# Design review: a nanobody against an anti-sigma factor antagonist

The starting design was a 119-residue nanobody (VHH) that sat with all three CDR loops on a mostly helical face of its target, an anti-sigma factor antagonist from unclassified Acidobacteriota. All structures and outcomes here are model predictions, and experiments might show otherwise.

Target sequence: MMQLAFDEHRDVTIVRVQEAKLTYPVLSSFFSEIRQRVESGARKLVIDLQAVSYLDSASIGCLMDIHRLLQEKGGAVRLSGLQPRVETMISMTGVHKIVPLHRDEGEALEGFSSPGGRAR

Starting nanobody: EVQLVESGGGVVQPGRSLRLSCAASGFPIVFYGLSWVRQAPGKGLEWIGDIWFLEEPNYNPSLKSLVTISRDDSTNTLYLQMNSLRAEDTAIYYCAKIDPWTPPGVPLWGKGTLVTVSS

Here is the predicted structure of the unmutated complex.
């Protein structure tokens, strides 16, 4: 069972990943938990990766599918708290051109406060 | 709409080479694992290999010396190069998007492209 915590800030759902590695064995649980919240009305997500020291190739695809899920519902997802190794991996894939990366949660939340509330 | 379309199949003589293409639309392939599989007449599915971003392709050991998987992220296209073709390589060839986080759904597959190796 994957270690996740959820917080709310206004209409933003904050998904705190409490695993050191976001990798294939946990991705089904990770995606399922997020999908349930989106089906229940969540539209603005911040995925907090500050505890995560490593991603695998499958986790990148999973993050992109989360983005697509939110986009289909008129919402958006942002990433926050990236450690240097994780930030490097994500930047090498080009995900940052589609899903905004933020140094901290406050920056991510401010991204939703601009007109339109979009991640781009 | 997300879609995969294979092409490049046809009739080819033994000993020749062939390159198959898999055009993806509705998603950028760079972020996902992609796979080639084939099905010979009367046989089950045979995994050929897969490719993930920033990684060397993985191959079925029995086919490794005969095939090369590559992709072009700028044209959103996956490729299968096959060399020294034999009659037993006659099959329908499919590409697939790998989604381990969405079980037990039907994988996204193309319709396949037929390769017939014969004199």
């Amino acid at each position: 069972m994957m270690q996740l915590a959820f917080d709310e800030h206004r209409d933003v759902t904050i998904v705190r990943v409490q695993e050191a590695k976001l990798t294939y064995p946990v991705l089904s649980s990770f995606f399922s938990e997020i999908r349930q919240r989106v089906e229940s009305g969540a539209r603005k997500l911040v995925i907090d990766l500050q505890a995560v020291s490593y991603l695998d190739s499958a986790s990148i695809g999973c993050l992109m599918d989360i983005h697509r899920l939110l986009q289909e519902k008129g919402g958006a997802v942002r990433l926050s708290g990236l450690q240097p190794r994780v930030e490097t991996m994500i930047s090498m894939t080009g995900v940052h051109k589609i899903v905004p990366l933020h140094r901290d949660e406050g920056e991510a939340l401010e991204g939703f406060s601009s007109p339109g509330g979009r991640a781009r | 709409e997300v879609q995969l379309v294979e092409s490049g199949g046809g009739v080819v003589q033994p000993g020749r080479s062939l390159r198959l293409s898999c055009a993806a639309s509705g998603f950028p392939i760079v972020f996902y694992g992609l796979s080639w599989v084939r099905q010979a007449p009367g046989k089950g599915l045979e995994w050929i290999g897969d490719i993930w971003f920033l990684e060397e392709p993985n191959y079925n050991p029995s086919l490794k010396s005969l095939v090369t998987i590559s992709r072009d992220d700028s044209t959103n296209t996956l490729y299968l190069q096959m060399n020294s073709l034999r009659a037993e390589d006659t099959a329908i060839y499919y590409c697939a998007k790998i989604d381990p986080w969405t079980p037990p759904g039907v994988p996204l597959w193309g319709k396949g492209t037929l390769v017939t190796v014969s004199s």

Numbering is sequential along each chain and follows no antibody scheme. In CDR1, binder Phe31 lay in a largely hydrophobic patch, while binder Tyr32 hydrogen-bonded to target Asp65. CDR2 covered target Ser57, Ala58, Met92 and Thr93. CDR3 reached target Tyr24, Leu27 and Phe31, and also met Asp65 through binder Lys97 and Trp101.

## p.Tyr32Thr

The edit p.Tyr32Thr was predicted to be strongly deleterious relative to the starting design, the first incumbent. Binder Tyr32 had rested against target Gly61 and Asp65, hydrogen-bonding to the latter. The variant could not be placed reliably, perhaps because threonine's hydroxyl has too little reach.

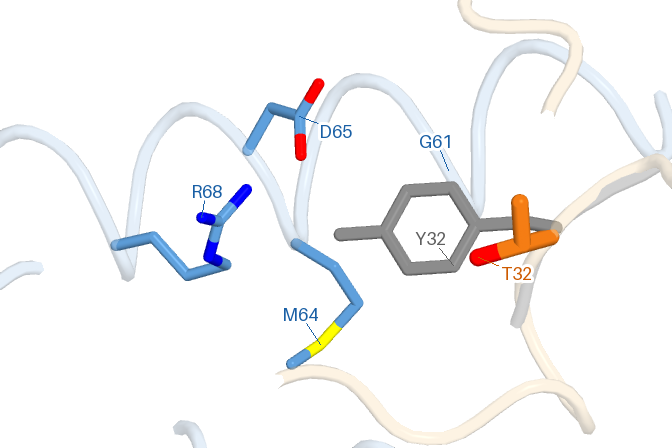
The p.Tyr32Thr variant overlaid on the incumbent's pose, with the old side chain gray, the new one orange, and target Gly61, Met64, Asp65 and Arg68 blue. The close-ups each come from a single predicted structure, whose polar contacts are dashed; only those that persist from model to model count as bonds in the text.

## p.Lys97Arg

By the score, p.Lys97Arg was far inferior. Binder Lys97 had formed a salt bridge with target Asp65, close to the positive target Arg68. Arginine kept the charge but left the pose uncertain, so its bulkier head may have fitted poorly.

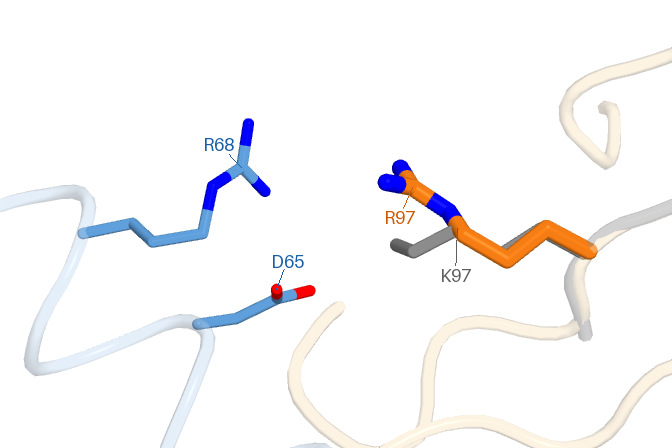
The p.Lys97Arg variant overlaid on the incumbent's pose, with target Asp65 and Arg68.

## p.Glu55Asp

In CDR2, p.Glu55Asp was predicted to be neutral and was not kept. Both acids hydrogen-bonded to target Ser57, suggesting that this contact tolerated a shorter side chain.

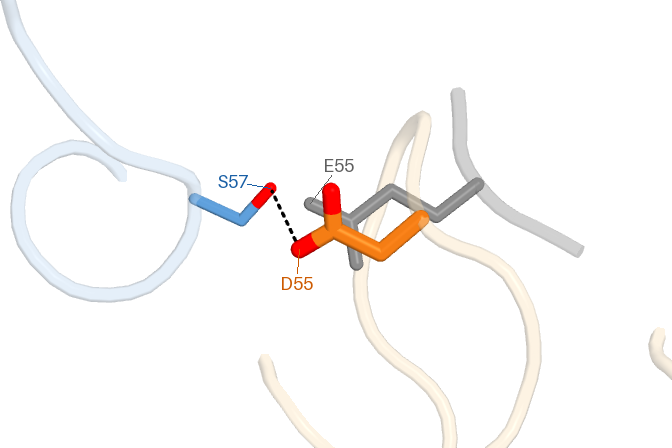
The p.Glu55Asp edit beside target Ser57.

## p.Trp101His

The prediction for p.Trp101His was neutral, and the incumbent stayed. Binder Trp101 had lain against target Leu27, Phe31, Ala58, Gly61, Cys62 and Asp65, with a hydrogen bond to Asp65. Histidine kept that bond but gave up Ala58 and Gly61, which binder Pro100 picked up, possibly in compensation. Elsewhere, binder Pro100 left target Tyr24, binder Thr102 left target Phe31, and binder Lys97 lost its salt bridge.

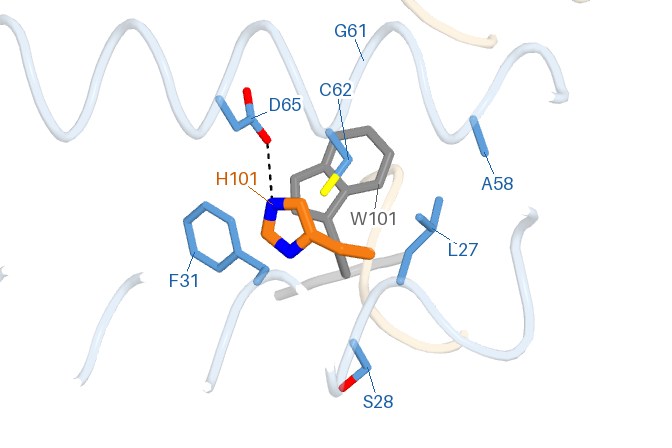
The p.Trp101His edit among target Leu27, Phe31, Ala58, Gly61, Cys62 and Asp65.

## p.Val30Ala

The CDR1 variant p.Val30Ala was inferior by the score. Binder Val30 had made no consistent contact with the target, yet alanine left the docking uncertain. The contacts did not explain this.

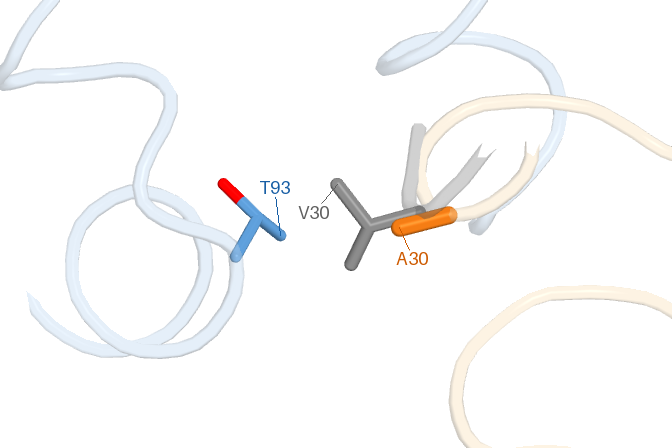
The p.Val30Ala edit with target Thr93.

## p.Trp101Ile

For p.Trp101Ile, the predicted effect was deleterious, and no dependable pose emerged. Isoleucine is hydrophobic but has neither a flat ring nor a side-chain donor for target Asp65, so hydrophobicity alone seemed insufficient.

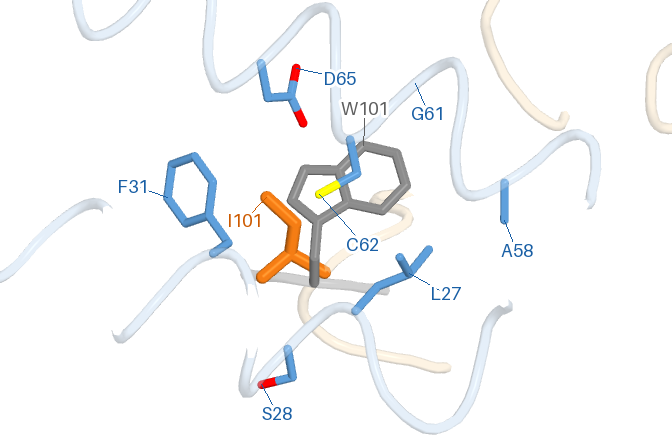
The p.Trp101Ile edit with target Leu27, Phe31, Cys62 and Asp65.

## p.Pro100Leu

The CDR3 edit p.Pro100Leu was predicted to be beneficial, and this variant became the incumbent. Both residues leaned on target Tyr24, so no new partner explained the gain. Leucine may have fitted the aromatic ring better, or removing proline may have relaxed the loop.

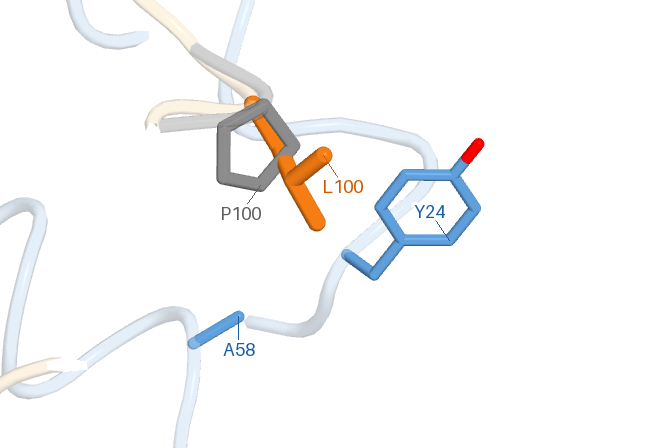
The p.Pro100Leu edit with target Tyr24 and Ala58.

## p.Trp101Tyr

Against the new incumbent, p.Trp101Tyr was inferior by the score. Tyrosine still touched target Leu27, Phe31 and Cys62, kept the hydrogen bond to Asp65, and added one to the Gly61 backbone. It lost tryptophan's packing against target Ala58 and Gly61, which the added bond apparently did not repay.

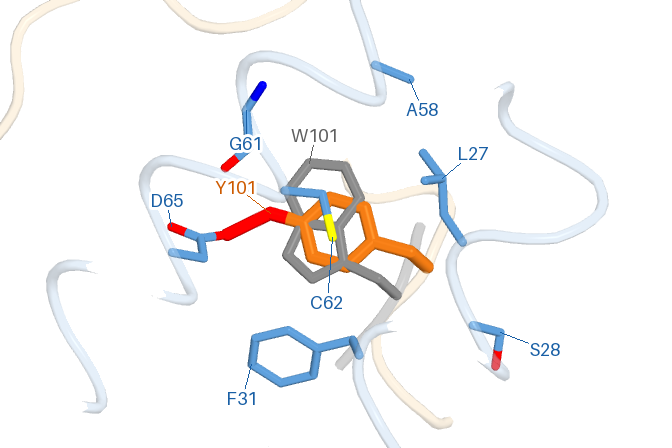
The p.Trp101Tyr edit among target Leu27, Phe31, Ala58, Gly61, Cys62 and Asp65.

## p.Pro103Phe

Further along CDR3, p.Pro103Phe was predicted to be deleterious. In the incumbent, binder Pro103 sat against target Arg35, which phenylalanine only grazed. The loop may also have relied on proline's rigidity.

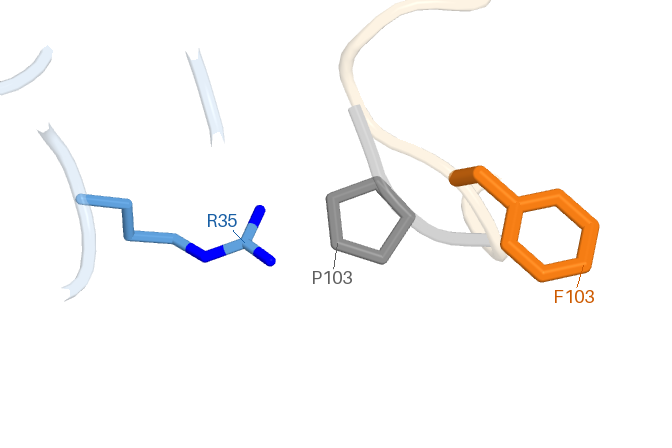
The p.Pro103Phe edit beside target Arg35.

## p.Val30Met

The score rated p.Val30Met inferior. Valine and methionine each just brushed target Thr93, leaving the contacts uninformative. Since alanine had also lost ground, valine's branched shape may have supported CDR1 itself.

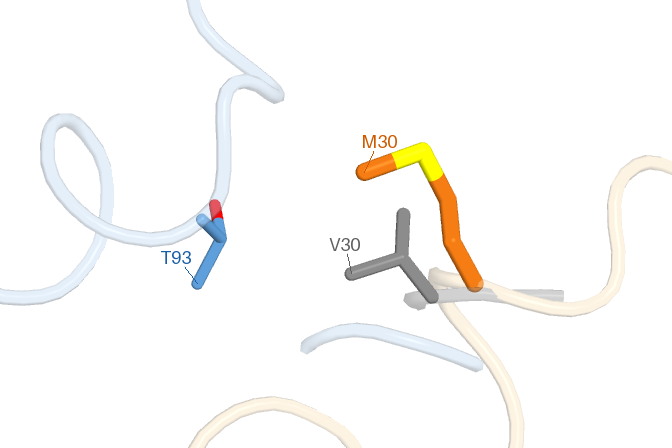
The p.Val30Met edit with target Thr93.

## p.Phe31Ile

The binder edit p.Phe31Ile was predicted to be strongly deleterious. Phenylalanine had nestled among target Ile60, Met64, Thr93, Gly94, Val95 and Ile98, its backbone hydrogen-bonded to that of target Gly61. Isoleucine gave no trustworthy placement, probably because a smaller, branched side chain could not fill this patch.

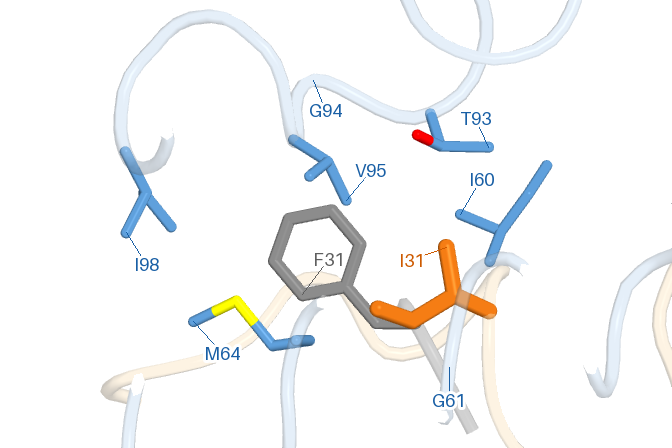
The p.Phe31Ile edit among target Ile60, Gly61, Met64, Thr93, Gly94, Val95 and Ile98.

## p.Tyr32Asp

With p.Tyr32Asp, the design was far inferior by the score, and its pose was unresolved. Aspartate, like threonine, removed the ring that had covered target Gly61, and its charge may also have repelled target Asp65.

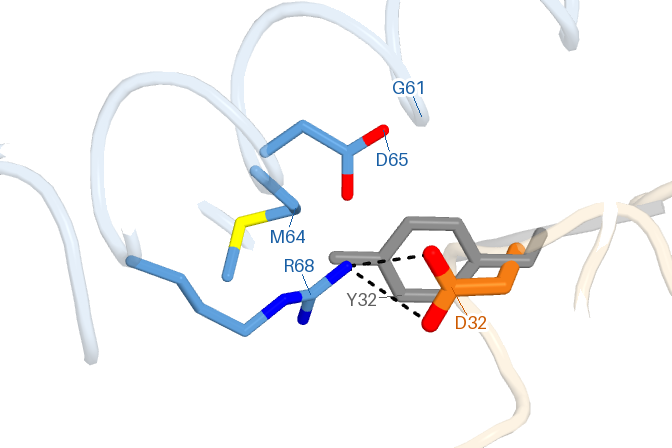
The p.Tyr32Asp edit with target Gly61, Met64, Asp65 and Arg68.

## p.Trp101Gln

The prediction for p.Trp101Gln was strongly deleterious, with no reliable pose. Glutamine could in principle donate a hydrogen bond to target Asp65, as tryptophan had, but a flexible donor without a ring appeared inadequate.

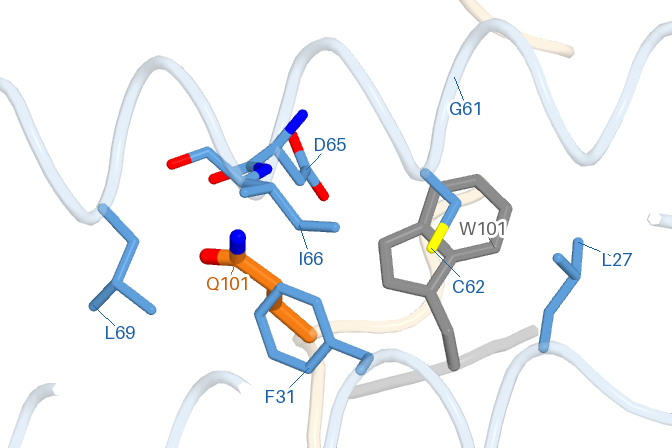
The p.Trp101Gln variant overlaid on the incumbent's pose, with target Leu27, Phe31, Gly61, Cys62 and Asp65.

## p.Trp101Val

By the score, p.Trp101Val was far inferior, and its position on the target was uncertain. Valine was probably too short to span target Leu27, Phe31 and Cys62, and its side chain could not hydrogen-bond to Asp65.

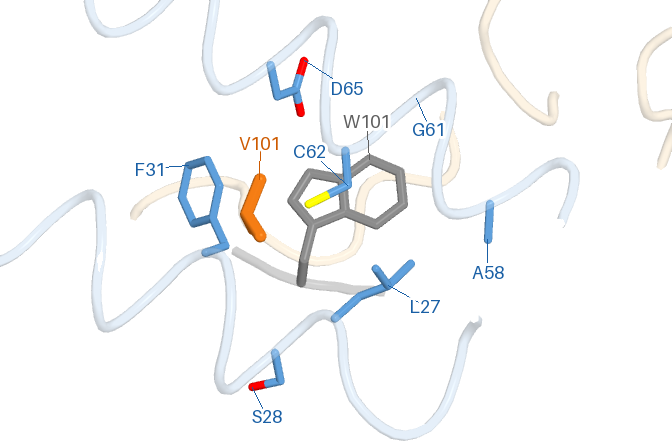
The p.Trp101Val variant overlaid on the incumbent's pose, with target Leu27, Phe31, Cys62 and Asp65.

## p.Pro28Phe

In CDR1, p.Pro28Phe was superior by the score and joined Leu100 in the incumbent. Proline had had no lasting target contact, whereas phenylalanine reached target Ile98. This plausibly extended the hydrophobic contact already made by binder Phe31.

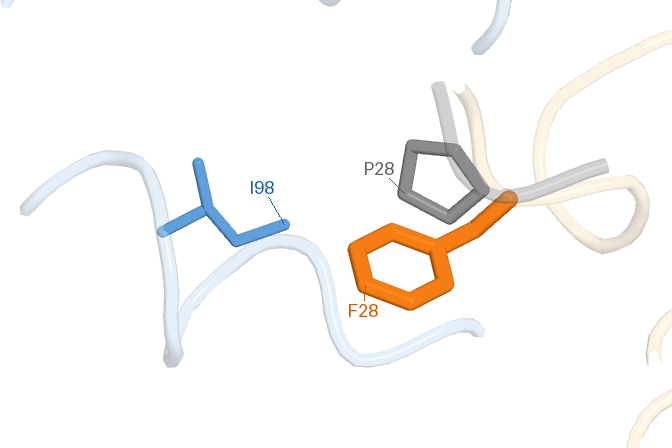
The p.Pro28Phe edit beside target Ile98.

## p.Phe53Pro

The CDR2 edit p.Phe53Pro was predicted to be beneficial and was carried forward. In the incumbent, binder Phe53 had touched target Met92 and Thr93 and made a backbone hydrogen bond to target Ser57. Proline instead rested against Ser57, while binder Leu54 gained contact with Thr93. Proline may have set the loop in a shape that outweighed the lost contacts.

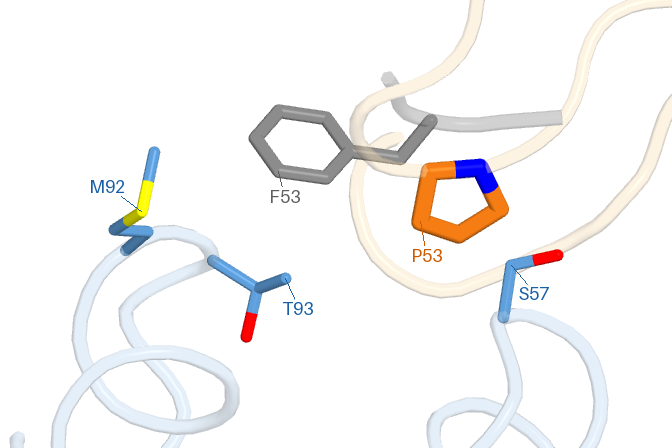
The p.Phe53Pro edit with target Ser57, Met92 and Thr93.

## p.Pro28Phe + p.Phe53Pro + p.Pro100Leu

The best design overall combined p.Pro28Phe + p.Phe53Pro + p.Pro100Leu. It was far superior to the start by the score, although confidence in its predicted interface was only moderate.

Final nanobody: EVQLVESGGGVVQPGRSLRLSCAASGFFIVFYGLSWVRQAPGKGLEWIGDIWPLEEPNYNPSLKSLVTISRDDSTNTLYLQMNSLRAEDTAIYYCAKIDLWTPPGVPLWGKGTLVTVSS

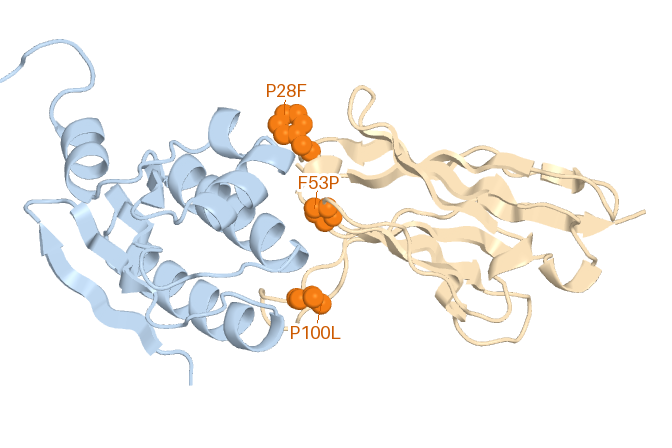
The whole final complex, with the target pale blue, the binder pale orange, and the side chains changed by p.Pro28Phe + p.Phe53Pro + p.Pro100Leu as orange spheres.

## What this target wants from a binder

The predictions favored an aromatic core on the binder: Phe31 in the hydrophobic patch around target Ile60, Met64 and Val95, with Tyr32 and Trp101 covering target Gly61 and hydrogen-bonding to target Asp65. Position 101 seemed to need a ring with an NH donor, since histidine matched tryptophan while tyrosine, tried after Leu100 was adopted, did not.

Around that core, they favored binder Phe28 against target Ile98, Leu100 against target Tyr24, and Pro53 at target Ser57, with either acid at binder position 55. Binder Lys97 was preferred to arginine, although its salt bridge was absent from the final interface.

On the binder, the predictions argued against non-aromatic replacements at 31, 32 and 101, an acid at 32 facing target Asp65, resizing Val30, and trading Pro103 for phenylalanine.